# Tuning an antibody against a helical Hpt domain

A glutamate flanked by a phenylalanine and a serine marks the middle of this site, a helical surface where acidic side chains run alongside a hydrophobic patch. The target was an Hpt domain-containing protein from Rhodobacterales, and the binder was an antibody Fv. Every structure and binding effect described here was computed, and none was measured.

Target sequence: MIDWNRIRELRDEIGAEDFAEVAEMFVSEVDSSIDALRGGPDMGTLAEDLHFLKGSALNLGFAELSNQCQQGETAARGGHPETVDVQSIVAVYDASRQEFLNSALVKGAA

Starting antibody: VH: EVQLVESGGGLVQPGGSLRLSCAASGFKIYHYAMHWVRQSPGKGLEWVARILPSGGRIRYADSVKGRFTISADTSKNTAYLQMNSLRAEDTAIYYCSRFVFLLLSAYDYWGQGTLVTVSS VL: DIQMTQSPILLSASVGDRVTITCRASQDISKYLAWYQQRTNGSPRLLIYSYDKLESGVPSRFSGSRSGTDFTLTISSLQPEDEADYYCQQQLGRLVTFGAGTKVEIK

In silico complex, binder last:
Amino acid sequence: MIDWNRIRELRDEIGAEDFAEVAEMFVSEVDSSIDALRGGPDMGTLAEDLHFLKGSALNLGFAELSNQCQQGETAARGGHPETVDVQSIVAVYDASRQEFLNSALVKGAA
Amino acid sequence: EVQLVESGGGLVQPGGSLRLSCAASGFKIYHYAMHWVRQSPGKGLEWVARILPSGGRIRYADSVKGRFTISADTSKNTAYLQMNSLRAEDTAIYYCSRFVFLLLSAYDYWGQGTLVTVSS
Amino acid sequence: DIQMTQSPILLSASVGDRVTITCRASQDISKYLAWYQQRTNGSPRLLIYSYDKLESGVPSRFSGSRSGTDFTLTISSLQPEDEADYYCQQQLGRLVTFGAGTKVEIK
Repeated sequence: MIDWNRIRELRDEIGAEDFAEVAEMFVSEVDSSIDALRGGPDMGTLAEDLHFLKGSALNLGFAELSNQCQQGETAARGGHPETVDVQSIVAVYDASRQEFLNSALVKGAA
Repeated sequence: EVQLVESGGGLVQPGGSLRLSCAASGFKIYHYAMHWVRQSPGKGLEWVARILPSGGRIRYADSVKGRFTISADTSKNTAYLQMNSLRAEDTAIYYCSRFVFLLLSAYDYWGQGTLVTVSS
Repeated sequence: DIQMTQSPILLSASVGDRVTITCRASQDISKYLAWYQQRTNGSPRLLIYSYDKLESGVPSRFSGSRSGTDFTLTISSLQPEDEADYYCQQQLGRLVTFGAGTKVEIK
């Protein structure tokens, strides 16, 4: 679900005292993209939306989200955006988000 | 299309007050750190304040702490900078900008700026 | 505070020249550096983020590189529309700082 080595690298780069605030900023930005998908994906931009979300997931270490966004991006670029399981993508993010924000790395820094 | 429009600048005497507005469109400010950055001939570009509305987090540059207040009204999609006890060194063009951590800490959109002149 | 020392302050070059602008951080800032262009009477425009990633719509003649705490913006073939002020910016942690700027003039 989550690449904790990537998250630890990010925390070390930013510094422990600032990591909780940066984590909140990151999650808030990803929430914006996910809320757009919840509200009904735009089939004309879905491939680009998933490409962006995949990159965001990789930066934060949300490995399962990244994998599902990659699969969805491939389907959408292949002319089949209606086959993308948006609800599964949203559910994986919601689970990853909860696990991340409840982790000692994030809560302990706050 | 993302747009940021600053307003509320003007000429004010030292010790006076102004309230700047940053009206955003094309995205919801609730999800983004919104910053004020000012530009003056003597100091160049200088970060002033930020607010992350979703988490309620606010930070100020030391030069403005206690004098400036940043706020957001998410129902109007607008950020504000209340500037009190203005000094000559606060004279600058004030930009609002969207800060994006996903771009690894960069400002991807800037408004046109609003000029604040503090002069006796 | 992290200081960003930008050089040169003024750069005068001809159309077609390769130009470089350097920004040195006073401490390690990892990859968290951005470059901005500001034309006369304009607002800053993001060129490069994460020290070497080109923002959408920015011409490929712009590039960025890093060696330790030294960061470089390169314009491979200077064009007339590149006459502008250029700024580096960092944010690691809670504070944002900018370099003092480099004015690029066409001679």

Numbering is sequential along each chain. Binder residues are labelled heavy or light, and all others belong to the target. In the starting model, that central glutamate, Glu29, hydrogen-bonded to the backbone of the CDR-H3 loop. Each mutant was compared with the parent, meaning the best design up to that point.

1. The binder was modified with glutamate in place of heavy Arg57, and its predicted affinity fell sharply. The CDR-H2 arginine had lain against Glu21 and formed a salt bridge with Glu24. The mutant could not be placed reliably on the target, probably because a negative charge was repelled by those two acids.

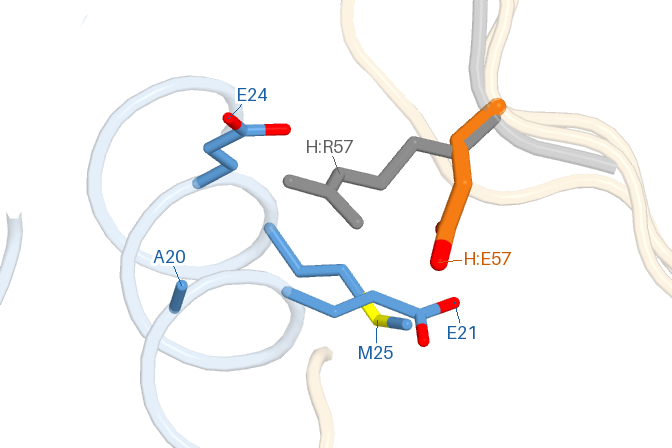
Glutamate in place of heavy Arg57, laid onto the parent's pose near Glu21 and Glu24, with the old side chain gray, the new one orange and target residues blue. Only one of the repeated predictions is pictured each time, with dashes for its possible hydrogen bonds; the discussion ignores those that don't recur across predictions.

2. Introducing asparagine in place of heavy Gly55 gave an improvement in predicted binding. Glycine had made no lasting contact, whereas the asparagine hydrogen-bonded to Glu24. An amide suits a carboxylate partner, and the new bond apparently outweighed heavy Leu102 losing touch with Phe52. This mutant became the parent.

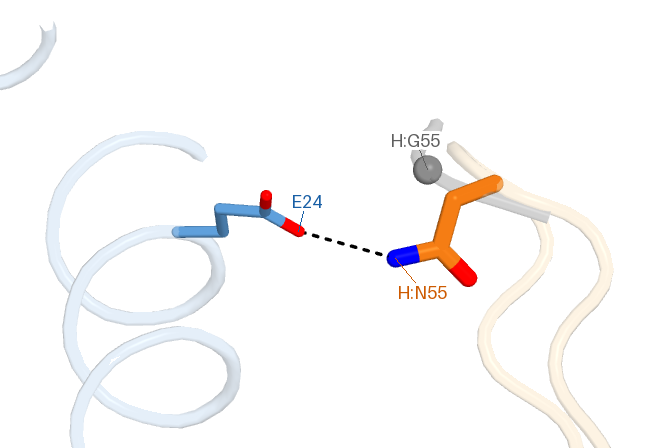
Asparagine in place of heavy Gly55, beside Glu24.

3. The computed verdict on tryptophan in place of light Tyr32 was reduced binding. Both residues hydrogen-bonded to Glu13, but only tyrosine also packed against it, suggesting that the larger ring fitted less well. The parent kept its tyrosine.

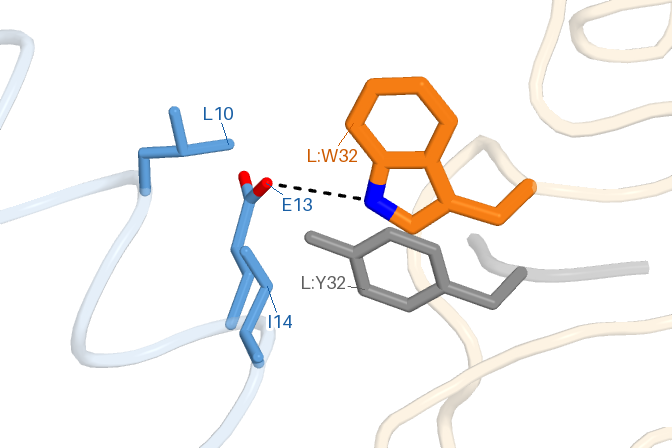
Tryptophan in place of light Tyr32, with Leu10, Glu13 and Ile14.

4. With tyrosine in place of heavy His31, phenylalanine in place of heavy Tyr32 and isoleucine in place of light Ser30, the binder was predicted to grip more tightly than the parent. In CDR-H1, heavy Tyr31 gave up the histidine's hydrogen bond to the Ser28 backbone but made one to Asp35, and extended its packing from Asp31 and Ser32 to Ser28 and Asp35. Heavy Phe32 kept the contacts with Glu29 and Ser32, while light Ile30 rested on Glu13, which serine had only grazed. Broader packing may explain the gain, though no single mutation could be credited. All three were carried forward.

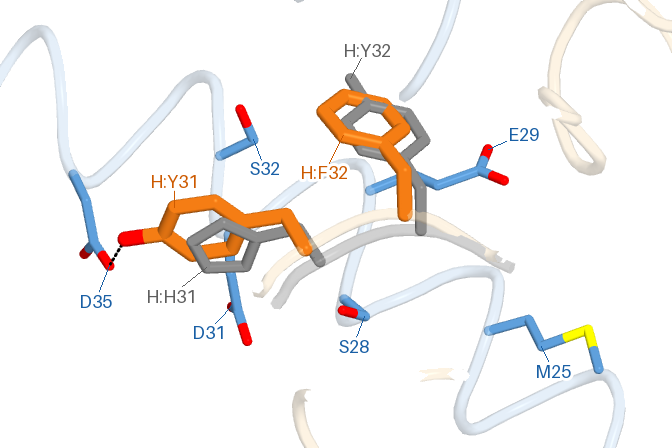
Tyrosine in place of heavy His31 and phenylalanine in place of heavy Tyr32, with Ser28, Glu29, Asp31, Ser32 and Asp35.

5. Tyrosine in place of heavy Leu52 sent predicted affinity steeply down. Like leucine, it packed on Met25 and Ser28, and it added hydrogen bonds to the backbone of Met25 and Glu29. Heavy Leu103 also reached Gly55. These contacts did not explain the loss, and the leucine stayed.

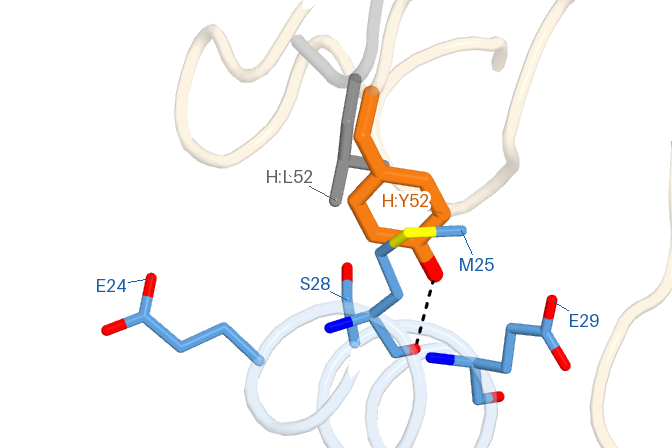
Tyrosine in place of heavy Leu52, with Met25, Ser28 and Glu29.

6. Combining glutamine in place of heavy Tyr31, threonine in place of heavy Val100 and tyrosine in place of light Arg94 brought a large decline in predicted binding. No dependable pose emerged. The valine had only brushed Glu29, so removing the ring on Asp35 or the arginine's salt bridge with Asp18 seemed the likelier cause. None was kept.

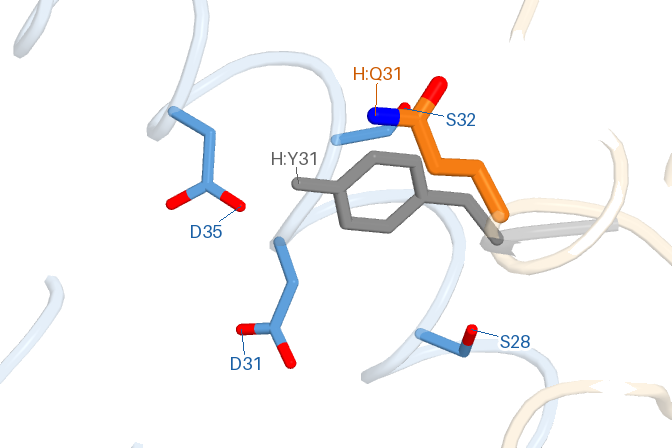
Glutamine in place of heavy Tyr31, with Ser28, Asp31, Ser32 and Asp35.

7. For asparagine in place of both heavy Tyr31 and light Leu92, plus tyrosine in place of light Arg94, the computed verdict was greatly reduced binding. Heavy Asn31 contacted Ser28 and Ser32 but not Asp31 or Asp35, and light position 92 remained marginal. Light Tyr94 lay on Asp18 without a charge to pair with it, and heavy Arg57 lost its salt bridge with Glu24. The losses along these acids probably added up, and the parent stood.

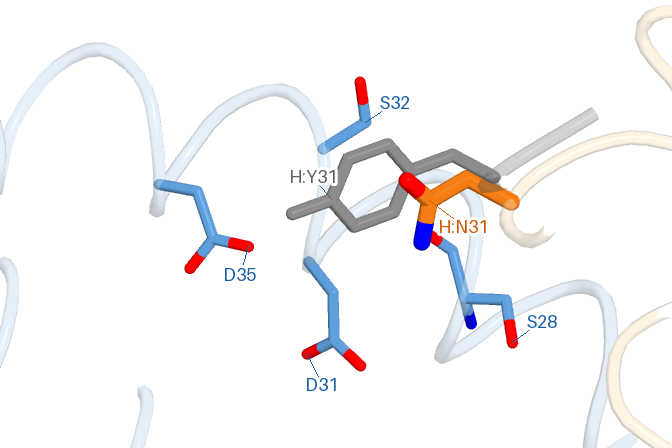
Asparagine in place of heavy Tyr31, with Ser28, Asp31, Ser32 and Asp35.

8. Once arginine was put in place of both heavy Tyr31 and light Lys31, with tyrosine in place of heavy Phe101, the predicted grip was far looser. The mutant had no trustworthy pose and was dropped. Heavy Phe101 had nestled against Val22, Met25 and Phe26, where a hydroxyl might be unwelcome, and light position 31 stayed positive despite lying near Arg6. The blame could not be apportioned.

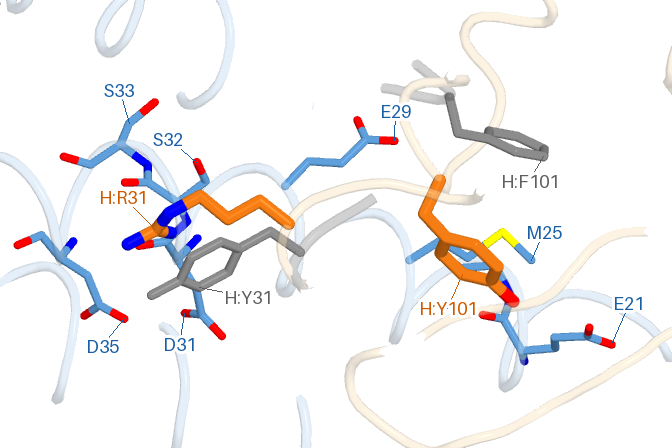
Arginine in place of heavy Tyr31 and tyrosine in place of heavy Phe101, laid onto the parent's pose near Val22, Met25, Asp31 and Asp35.

9. With isoleucine in place of heavy Phe99, modelled affinity dropped a long way. The complex could not be modelled with confidence, although the phenylalanine had scarcely met Glu29. The ring may have supported the shape of CDR-H3, something its target contacts would not reveal. It was retained.

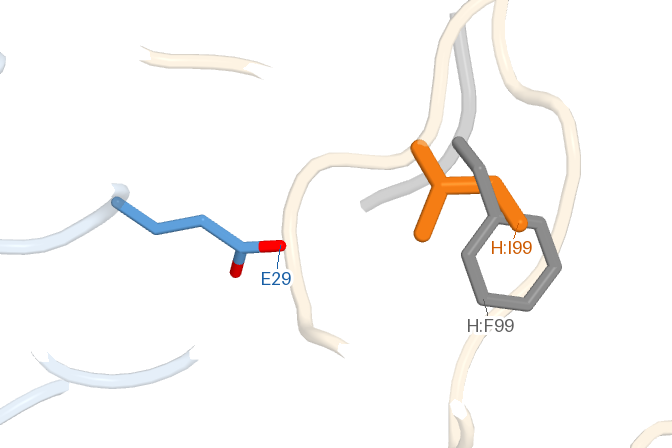
Isoleucine in place of heavy Phe99, laid onto the parent's pose near Glu29.

10. Introducing threonine in place of heavy Leu102 produced no real shift in predicted binding. Leucine had packed on Phe26, Ser56 and Asn59. Threonine still touched Phe26 and Ser56, kept the backbone bond to Glu29, and added hydrogen bonds to Glu29, Ser56 and Asn59. Meanwhile heavy Tyr31 stopped packing on Asp35. Gains and losses seemed to cancel, and the parent was unchanged.

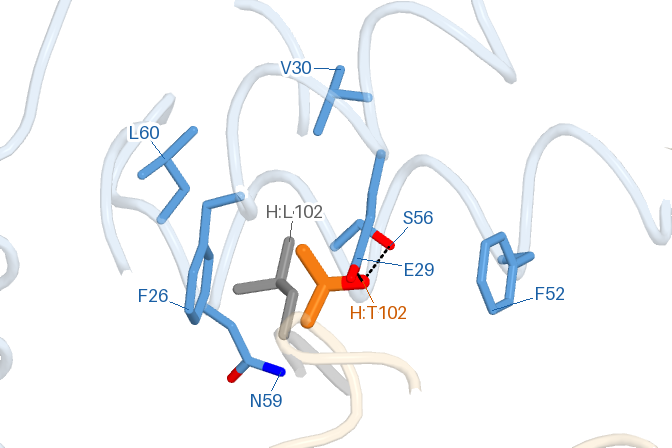
Threonine in place of heavy Leu102, with Phe26, Glu29, Ser56 and Asn59.

11. The verdict on histidine in place of heavy Phe32 was weaker predicted binding. Phenylalanine had rested on Glu29 and Ser32, which the smaller, more polar ring only skimmed. Heavy Phe101 also traded Met25 for Ile14. A six-membered ring appeared to fill this spot better, and phenylalanine stayed.

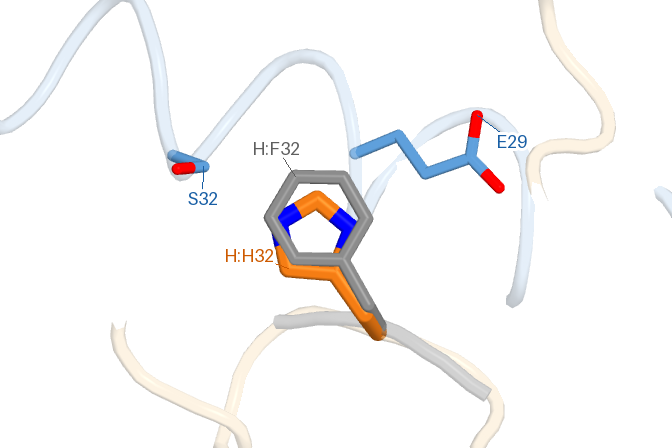
Histidine in place of heavy Phe32, with Glu29 and Ser32.

12. Given leucine in place of heavy Tyr31, histidine in place of heavy Asn55 and threonine in place of light Tyr32, the binder was expected to hold on far more loosely. No convincing pose was found. The replaced side chains had hydrogen-bonded to Asp35, Glu24 and Glu13 respectively, so three anchors may have been disturbed together. All were discarded.

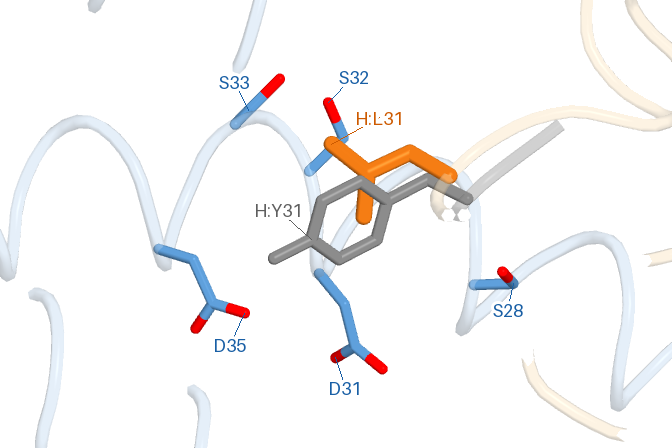
Leucine in place of heavy Tyr31, laid onto the parent's pose near Ser28, Asp31, Ser32 and Asp35.

13. Histidine in place of heavy Arg59 lowered predicted affinity. The salt bridge with Glu21 became a hydrogen bond with some packing, and CDR-H3 picked up contacts with Ile14, Met25 and Phe52. A mostly neutral histidine evidently could not replace the full positive charge, so arginine remained.

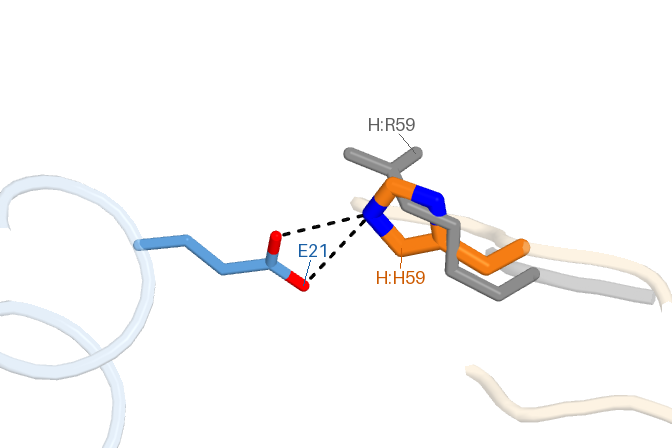
Histidine in place of heavy Arg59, beside Glu21.

14. Introducing leucine in place of heavy Phe32, aspartate in place of heavy Leu52 and tyrosine in place of heavy Leu102 caused a steep decline in predicted binding. The pose became uncertain, and the set was dropped. Losing the ring on Glu29, putting a charge against Met25 or crowding Phe26 could each have contributed.

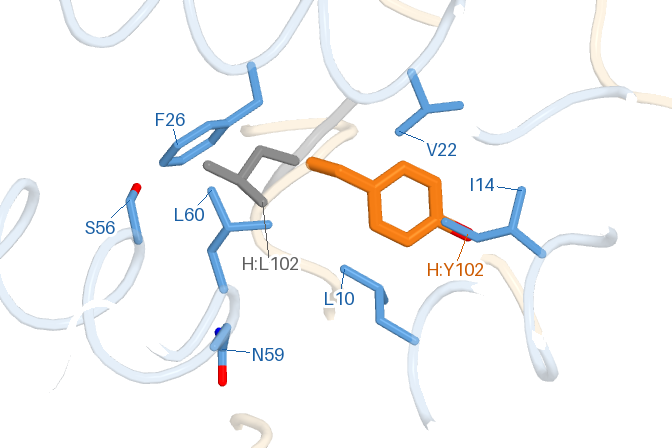
Tyrosine in place of heavy Leu102, with Phe26, Ser56, Asn59 and Leu60.

15. The computed verdict on asparagine in place of heavy Leu103 was improved binding. Leucine had leaned on Phe52, whereas asparagine hydrogen-bonded to Ser56 and Asn59. An amide seemed to suit this polar edge of the site, even though heavy Tyr31 lost packing on Ser28 and heavy Phe101 on Val22. This became the new parent.

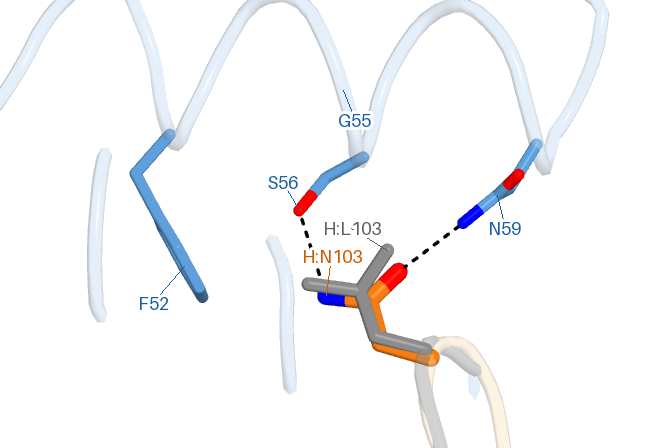
Asparagine in place of heavy Leu103, with Phe52, Ser56 and Asn59.

16. Once tryptophan was put in place of heavy Phe99, threonine in place of heavy Leu102 and tyrosine in place of light Ile30, the predicted grip loosened. The tryptophan hardly reached the target, and the tyrosine packed on Glu13 as isoleucine had. Threonine gained hydrogen bonds to Glu29 and Asn59 but gave up packing on Ser56, Asn59 and Leu60. Since it had been tolerated alone in an earlier parent, the cause remained unclear. None was adopted.

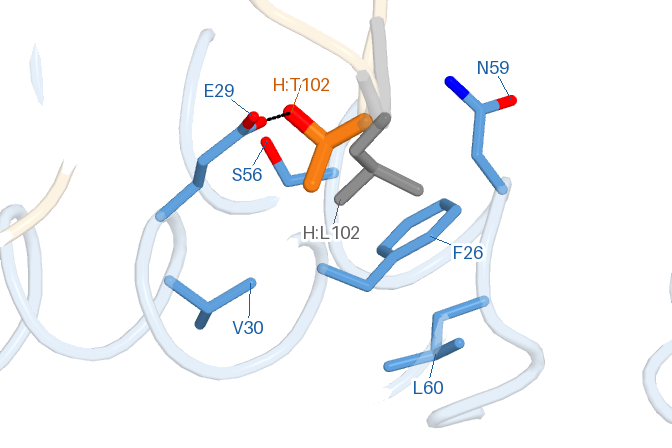
Threonine in place of heavy Leu102, with Phe26, Glu29, Asn59 and Leu60.

17. With asparagine in place of heavy Leu102, modelled affinity fell. It hydrogen-bonded to Ser56 and Asn59 but no longer packed on Asn59 or Leu60. Heavy Asn103 already served the same two polar partners, so a second amide may have added too little to repay the lost packing. Leucine was kept.

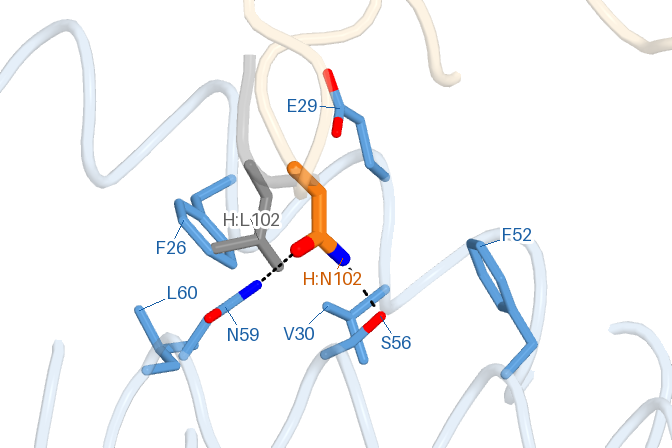
Asparagine in place of heavy Leu102, with Phe26, Ser56, Asn59 and Leu60.

18. Introducing lysine in place of heavy Arg57 left predicted binding about the same. Lysine still lay against Glu21, although both the salt bridge and the heavy Asn55 hydrogen bond to Glu24 disappeared. Set beside the glutamate mutant, this suggested that charge mattered more here than an exact pairing. The parent stood.

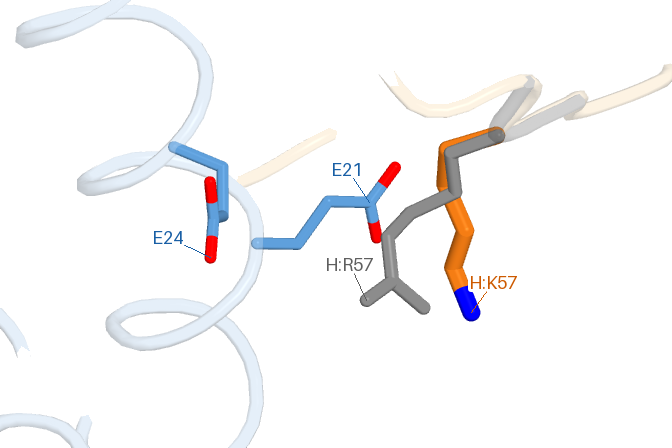
Lysine in place of heavy Arg57, with Glu21 and Glu24.

The best design was mutant 15, which carried heavy Tyr31, Phe32, Asn55 and Asn103 together with light Ile30. Its interface was modelled with confidence, and it was predicted to bind far better than the starting antibody.

Final antibody: VH: EVQLVESGGGLVQPGGSLRLSCAASGFKIYYFAMHWVRQSPGKGLEWVARILPSNGRIRYADSVKGRFTISADTSKNTAYLQMNSLRAEDTAIYYCSRFVFLNLSAYDYWGQGTLVTVSS VL: DIQMTQSPILLSASVGDRVTITCRASQDIIKYLAWYQQRTNGSPRLLIYSYDKLESGVPSRFSGSRSGTDFTLTISSLQPEDEADYYCQQQLGRLVTFGAGTKVEIK

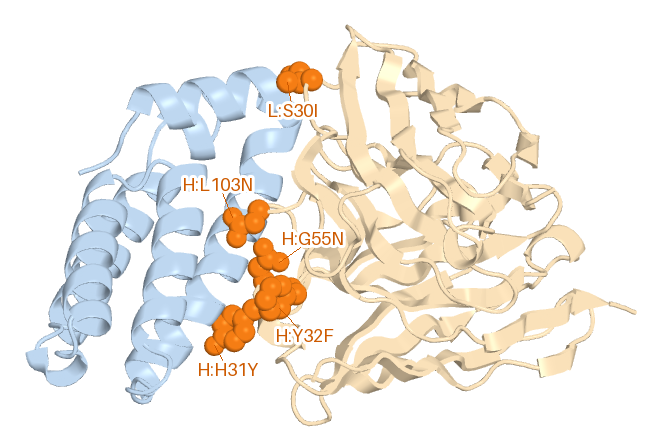
The final complex, with the target pale blue, the binder pale orange and side chains that differ from the start as orange spheres.

The predictions favored meeting this target's acids with positive charges and hydrogen-bond donors: arginine at heavy 50 and 59 for Glu21, arginine or lysine at heavy 57, and asparagine at heavy 55 for Glu24. Light Tyr32 suited Glu13, while light Arg94 on Asp18 and heavy Tyr31 on Asp35 looked worth keeping, though those two were only changed in combinations.

At the center, the models favored heavy Phe101 and Leu102 over Phe26 with their backbone bonded to Glu29, along with heavy Phe32 on Glu29 and heavy Leu52 on Met25. Beside them, Ser56 and Asn59 preferred asparagine to leucine at heavy 103. The predictions argued against an acid at heavy 57, histidine at heavy 32 or 59, tyrosine at heavy 52, asparagine at heavy 102, tryptophan at light 32, and removing the ring at heavy 99, however little of the target it touched.